Client: The site on my target, the galactitol-specific PTS IIA component from Bacillales, is a hydrophobic patch bordered by charged and polar groups. How does a minibinder cover the one while accommodating the other?

The target sequence is: MNNGNSVPQFFVEEIHHNFAEMFQEAFIVLDADYKTQAEFFCASSAILKQREYVKPSFCKAVMEREALYPTGLANEYIQFAIPHTDAFHVEKPFVFVTRLKNNIPFMHMGTTDIPVQAKVIFMLGIKNPEKQVGLLSDIMKCFNDGDFVRAILSIQDTHAMADYLKKQFGG

The starting binder, 67 residues long, is: MKLKDLKEIFEEILKNMPKSERKEIAKRFEYIVKGVDEDDVDDDDWFPIMLFLFYLKFKAEQEAKKQ

Here is the predicted structure of the unmutated complex.
């Protein structure tokens, strides 16, 4: 395999990429009041489909993958999720950011039997996994940073949130 | 890419996890890689494996800070 993102090198050295263009105001929903995972996936996928970022198959695919391979995570700062699906269902790369008014359950990535009460969801549109794998490292760094978590929980304006996220993920 | 390469990274990270957690972590890794082509891991299998490995890497770093 000959690419710039070989797995051993990527884990040995910190690699930084610019992912600012994956964030935009249109894909930020603050204080959303969803009752279930299904409601969240359907609402967010509809926005993405209308803007032609995903194929009609995306919503079903991401829900099915989340059921088989849960993405819920928790640390001392926050409980969150990073749902995603196969690149086939994605037309353009994105991060769809949702802050929930009331937390909704996702199952824990490490064990499927333990729920986490997700407060923030970063739904990922991965078109080119080799180019976009560094995003995963950046997400983990950010969610383990208390200042970042406090900021994304407090920002009240979608434009301001988009600017903040572009700065944090822009390298 | 071969699954062997990903398994080597996993084993290195696992050594840095608390002993009490290693069995459950290994069980989850085996579930995630179940059915994956060992000789040619496609991108759609590779990406979620990498997600799990990054999760473990940062979890291990957090555990080291608690010492």
């Amino acid at each position: 395999m000959n690419n710039g993102n070989s797995v051993p090198q990527f884990f040995v050295e910190e690699i930084h990429h610019n992912f600012a263009e994956m964030f935009q105001e249109a894909f930020i929903v603050l204080d959303a009041d969803y009752k279930t995972q299904a409601e969240f996936f359907c609402a967010s996928s509809a926005i993405l489909k209308q803007r032609e970022y995903v194929k009609p198959s995306f919503c079903k695919a991401v829900m099915e993958r989340e059921a088989l391979y849960p993405t819920g995570l928790a640390n001392e700062y926050i409980q969150f999720a990073i749902p995603h699906t196969d690149a086939f269902h994605v037309e353009k790369p994105f991060v769809f950011v949702t802050r929930l008014k009331n937390n909704i359950p996702f199952m824990h990535m490490g064990t499927t039997d333990i729920p986490v009460q997700a407060k923030v969801i970063f739904m990922l549109g991965i078109k080119n996994p080799e180019k976009q794998v560094g995003l995963l490292s950046d997400i983990m760094k950010c969610f383990n940073d208390g200042d970042f978590v406090r900021a994304i929980l407090s920002i009240q304006d979608t434009h301001a949130m988009a600017d903040y996220l572009k700065k944090q993920f822009g390298g | 890419m071969k699954l062997k390469d990903l398994k080597e990274i996993f084993e290195e990270i696992l050594k840095n996890m608390p002993k009490s957690e290693r069995k459950e972590i290994a069980k989850r890794f085996e579930y995630i890689v179940k059915g994956v082509d060992e000789d040619d891991v496609d991108d759609d299998d590779w990406f979620p494996i990498m997600l799990f490995l990054f999760y473990l890497k940062f979890k291990a770093e957090q555990e080291a800070k608690k010492q």

Consultant: It lays helix 3 across the patch, with helices 1 and 2 touching the edges. All structures and binding effects here are predictions, not experimental findings. Each variant edits the best binder so far, the parent.

Client: Binder F58, in helix 3, rests against target M140 and K141. Is F58M favourable or unfavourable for binding?

Consultant: Unfavourable, by prediction. Methionine keeps target M140 but loses K141, so a flexible chain probably fills this spot less snugly.

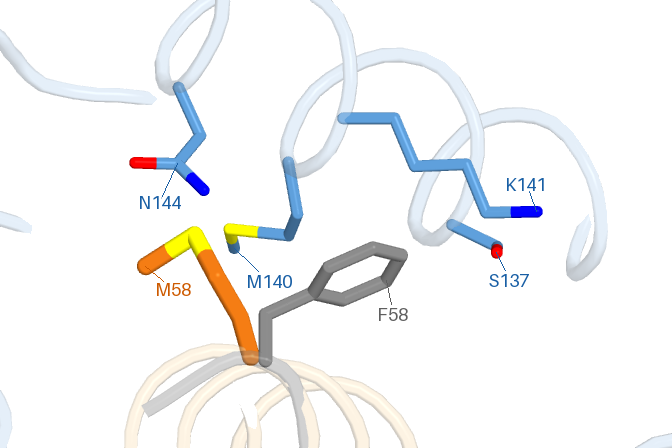
F58M beside target M140 and K141, with the old side chain gray, the new one orange and target residues blue. The close-ups each come from a single predicted structure, whose polar contacts are dashed; some don't hold up in repeat predictions, and the text doesn't count them.

Client: Binder E24, in helix 2, touches target T111, and F54, in helix 3, meets target F11, L136 and S137. Would you expect E24S/F54E to destabilise the complex?

Consultant: Yes, severe destabilisation is predicted, with no reliable docking. Burying a carboxylate beside target F11 and L136 is the likely cost, though the edits are not separated.

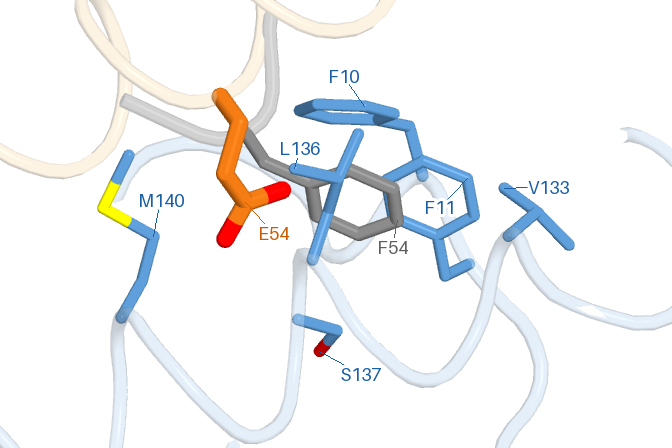
F54E among target F11, L136 and S137.

Client: Binder M1, at the chain's start, has no stable target contact, while F58 lies on target M140 and K141. After M1Y/F58R, is binding more or less avid?

Consultant: Less avid, as modelled. The tyrosine reaches target P8 and F10. The arginine keeps target M140, forms a salt bridge with E14 and hydrogen-bonds to S137, but sits near positive K141. Repulsion may outweigh those gains, although either edit could be responsible.

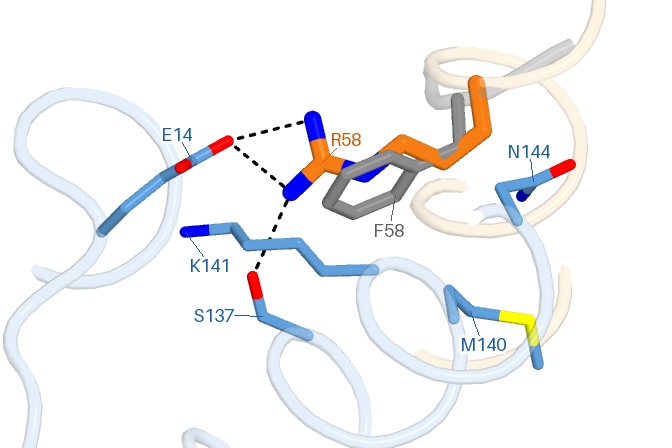
F58R with target E14, S137, M140 and K141.

Client: Binder W46, in helix 3, covers target P129, E130 and V133. Should I expect W46D to leave binding intact, or change it?

Consultant: Expect a change, much for the worse. No dependable bound arrangement emerges. Aspartate presumably strips away hydrophobic cover while bringing negative charge close to target E130.

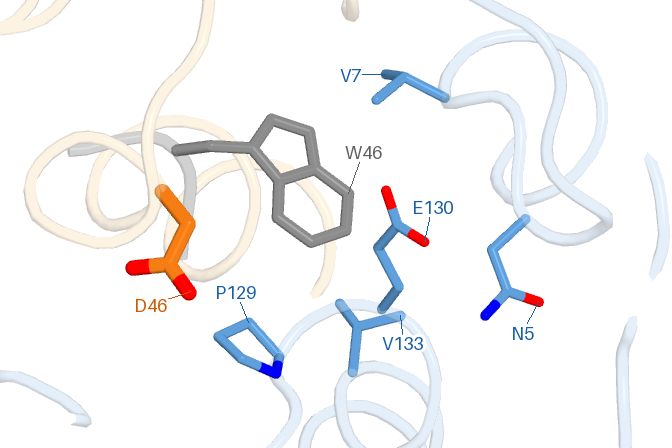
W46D laid onto the parent's pose, near target P129, E130 and V133.

Client: Binder M50, in helix 3, contacts target F11 and V133. Is M50I favourable or unfavourable?

Consultant: It is predicted to be unfavourable. Isoleucine keeps both partners and adds target F10; elsewhere, binder R28 gains target T112 and binder E24 loses target T111. These contacts don't readily explain the decline.

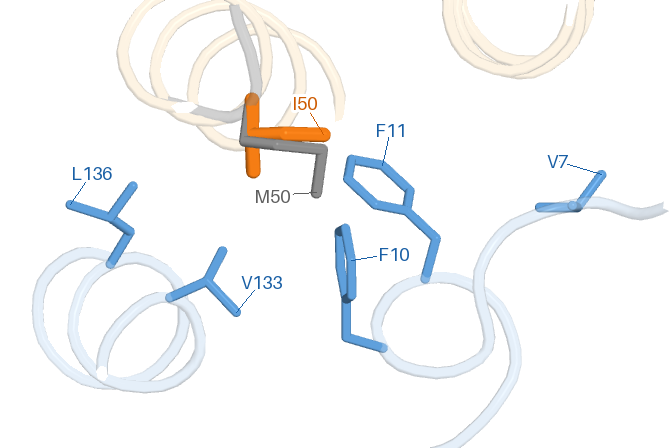
M50I against target F10, F11 and V133.

Client: Binder Y55, in helix 3, leans on target L73 and M109. Would Y55I destabilise the complex?

Consultant: Yes, greatly, according to the prediction, which cannot place the binder with confidence. Isoleucine may be too short to span the surface that the ring covers.

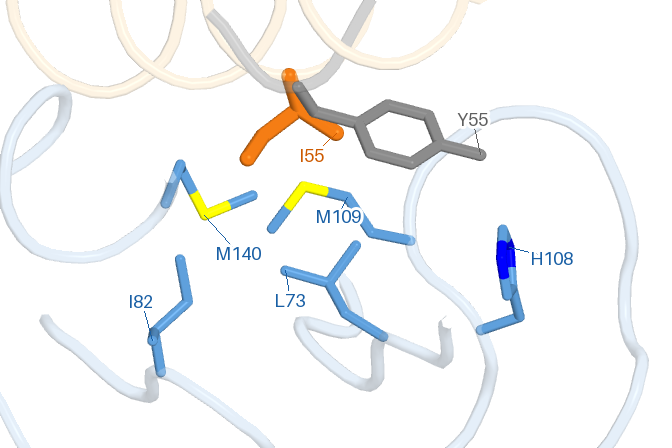
Y55I near target L73 and M109.

Client: In helix 3, binder W46 covers target P129, E130 and V133, and L53 touches target F11. After W46K/L53A, does the binder hold more or less avidly?

Consultant: Far less avidly, as computed, and without a trustworthy pose. Lysine might seem to suit target E130, but both edits remove nonpolar surface, which probably matters more. Their shares are unknown.

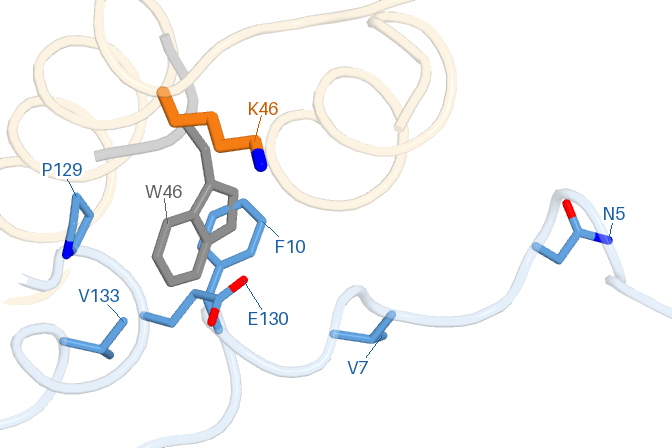
W46K beside target P129, E130 and V133.

Client: Also in helix 3, binder D43 touches target P129 near the like charge of E130, while F54 meets target F11, L136 and S137. Does D43A/F54M leave binding intact?

Consultant: No, predicted binding worsens. Alanine keeps target P129 without the repulsion, and methionine trades target F11 for F10. Binder I13 also loses target F11, binder E24 loses target T111, and binder R28 gains target T112. Thinner packing around target F11 may outweigh the charge relief.

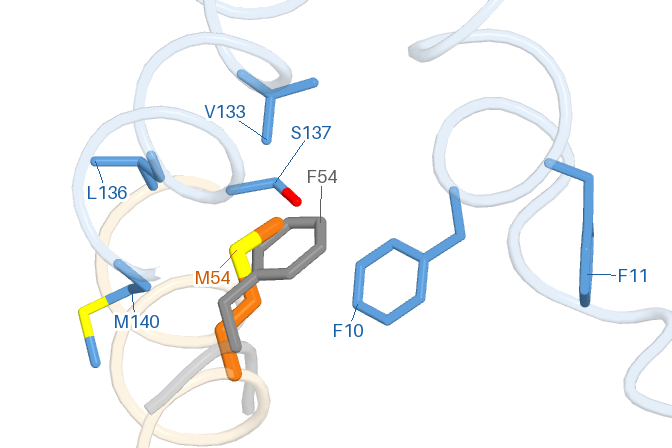
F54M among target F10, F11, L136 and S137.

Client: Binder Y31, in helix 2, lies against target Y69 and hydrogen-bonds to the backbone of L68. Is Y31V favourable or unfavourable?

Consultant: Unfavourable, in the model. Valine loses the hydrogen bond and only grazes target Y69, and binder E24 leaves target T111. Tyrosine's reach and hydroxyl both seem useful.

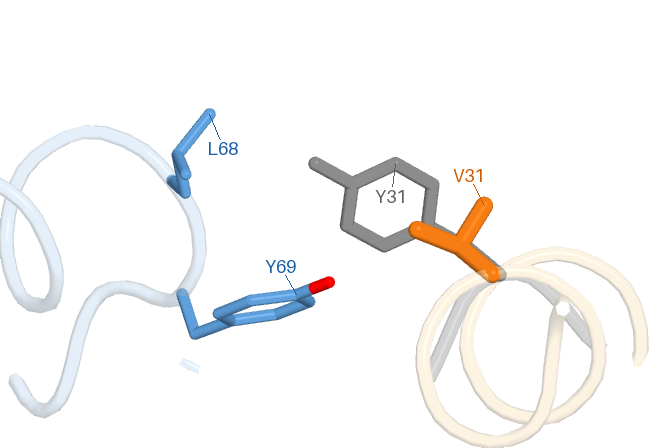
Y31V with target L68 and Y69.

Client: Binder I9, in helix 1, contacts target V7, P8 and F11, and K57, in helix 3, also touches that F11. Would you expect I9Y/K57Q to destabilise the complex?

Consultant: Yes, I expect a large loss of stability, and no convincing pose appears. Tyrosine may crowd its neighbours, or glutamine may cover target F11 less well than lysine does.

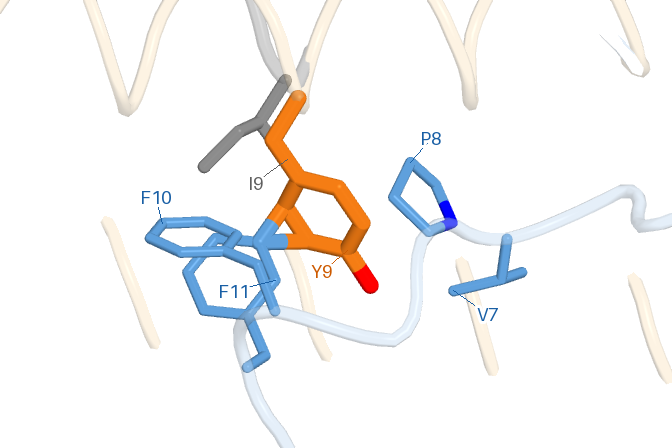
I9Y near target V7, P8 and F11.

Client: Binder Y31 engages target L68 and Y69. Binder D44, in helix 3, hydrogen-bonds to the backbone of target A87 and touches like-charged D86. After Y31Q/D44V, is binding more or less avid?

Consultant: Much less avid, by prediction, with the docking unresolved. Valine removes a repulsion but cannot make the side-chain hydrogen bond, and glutamine gives up the ring. Either loss could contribute.

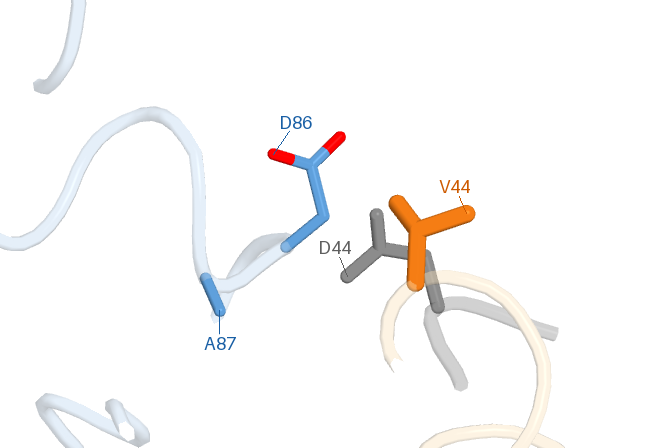
D44V beside target D86 and A87.

Client: Binder K57 lies against target F11. Should K57H alone leave binding intact, or change it?

Consultant: It should change it, with a steep predicted decline and no settled pose. Lysine's long hydrocarbon stem may fit against target F11 in a way that histidine cannot copy.

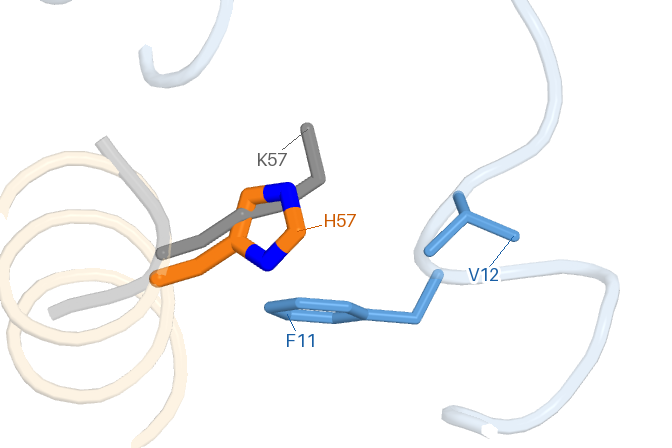
K57H next to target F11 and V12.

Client: Binder L6, in helix 1, makes no lasting target contact. Is L6D favourable or unfavourable?

Consultant: Strongly unfavourable, as modelled, leaving the binder's placement uncertain. Interface contacts don't explain this; a charge here might disrupt the binder's own helical packing.

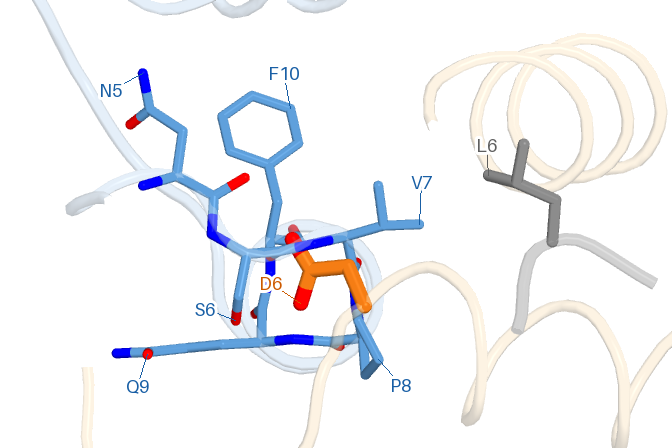
L6D laid onto the parent's pose, near target V7, P8 and F10.

Client: The parent is still the starting design, with F58 on target M140 and K141. Would F58V destabilise the complex?

Consultant: No, the complex is predicted to be greatly stabilised, and this variant becomes the parent. Valine keeps both partners and adds target N144. Binder R28 gains target H108 and T111 but loses its hydrogen bond to the M109 backbone. Binder Y31 gains target G110, while binder E24 and F47 lose target T111 and H84, respectively. A compact side chain may seat the helix better than phenylalanine, methionine or arginine.

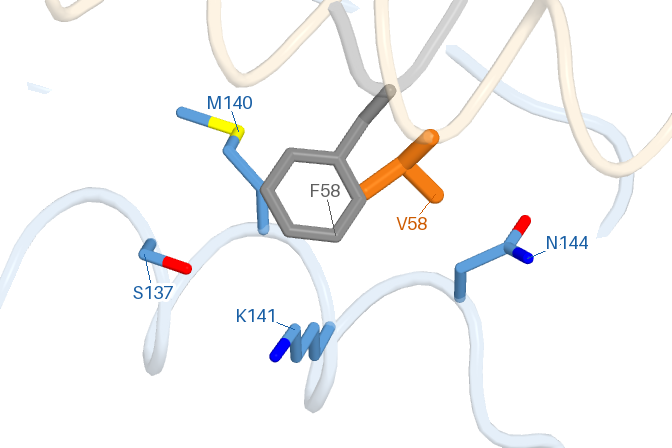
F58V with target M140, K141 and N144.

Client: In this parent, E12 in helix 1 has no consistent target contact, and E24 just brushes target I114. After E12Q/E24P, is binding more or less avid?

Consultant: Far less avid, the prediction suggests, so neither edit is kept. Neither new residue holds the target. Contacts shift elsewhere: binder R28, for example, regains its bond to target M109, while binder I9, R28 and Y31 lose target V7, H108 and G110, respectively. Proline may distort helix 2, though its effect is not isolated.

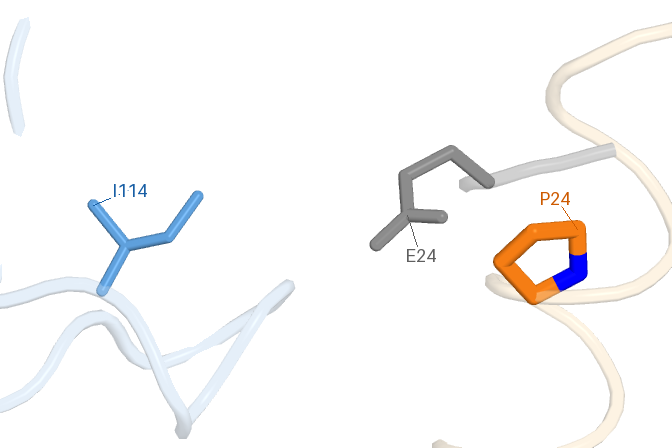
E24P near target I114.

Client: The parent's R28, in helix 2, contacts target H108, G110 and T111, and its W46 covers target F10, P129, E130 and V133. Should I expect R28M/W46F to leave binding intact, or change it?

Consultant: Expect a change for the better; both edits are kept. Methionine holds the same three partners without a charge. Phenylalanine retains only target V133, while neighbouring binder F47 gains target H84 and L124. The smaller ring may let that neighbour settle deeper, but neither edit can take the credit alone.

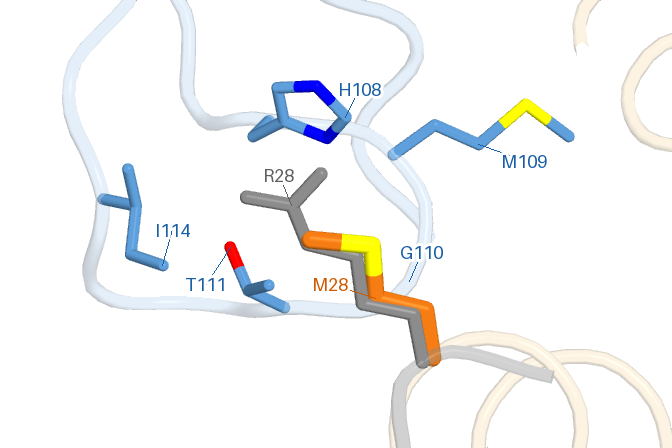
R28M against target H108, G110 and T111.

Client: Which design is best overall?

Consultant: R28M/W46F/F58V, predicted to bind far better than the start: MKLKDLKEIFEEILKNMPKSERKEIAKMFEYIVKGVDEDDVDDDDFFPIMLFLFYLKVKAEQEAKKQ

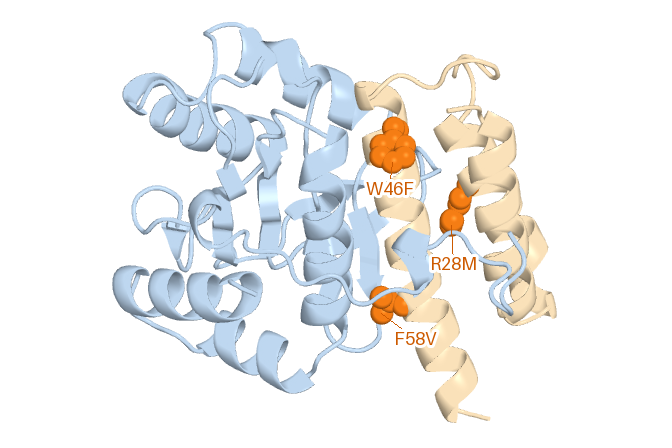
The final complex, with the target pale blue, the binder pale orange and side chains that differ from the start as orange spheres.

Client: What does this target want from a binder?

Consultant: The predictions favour a largely hydrophobic face on binder helix 3: aromatic rings at 46, 54 and 55, methionine at 50 and compact valine at 58. Binder F47 and L51 also sit centrally, though no variant probes them. Target F11 is surrounded by binder I9, I13, M50, L53, F54 and K57, with lysine preferred over histidine at 57. On helix 2, the predictions favour tyrosine at 31 for its reach and hydrogen bond, and methionine at 28, at least alongside F46.

They argue against charge replacing the binder's hydrophobic residues at 6, 46 and probably 54, long side chains at 58, shortened ones at 31 and 55, and probably proline in helix 2. Fit appears to matter more than simply adding contacts.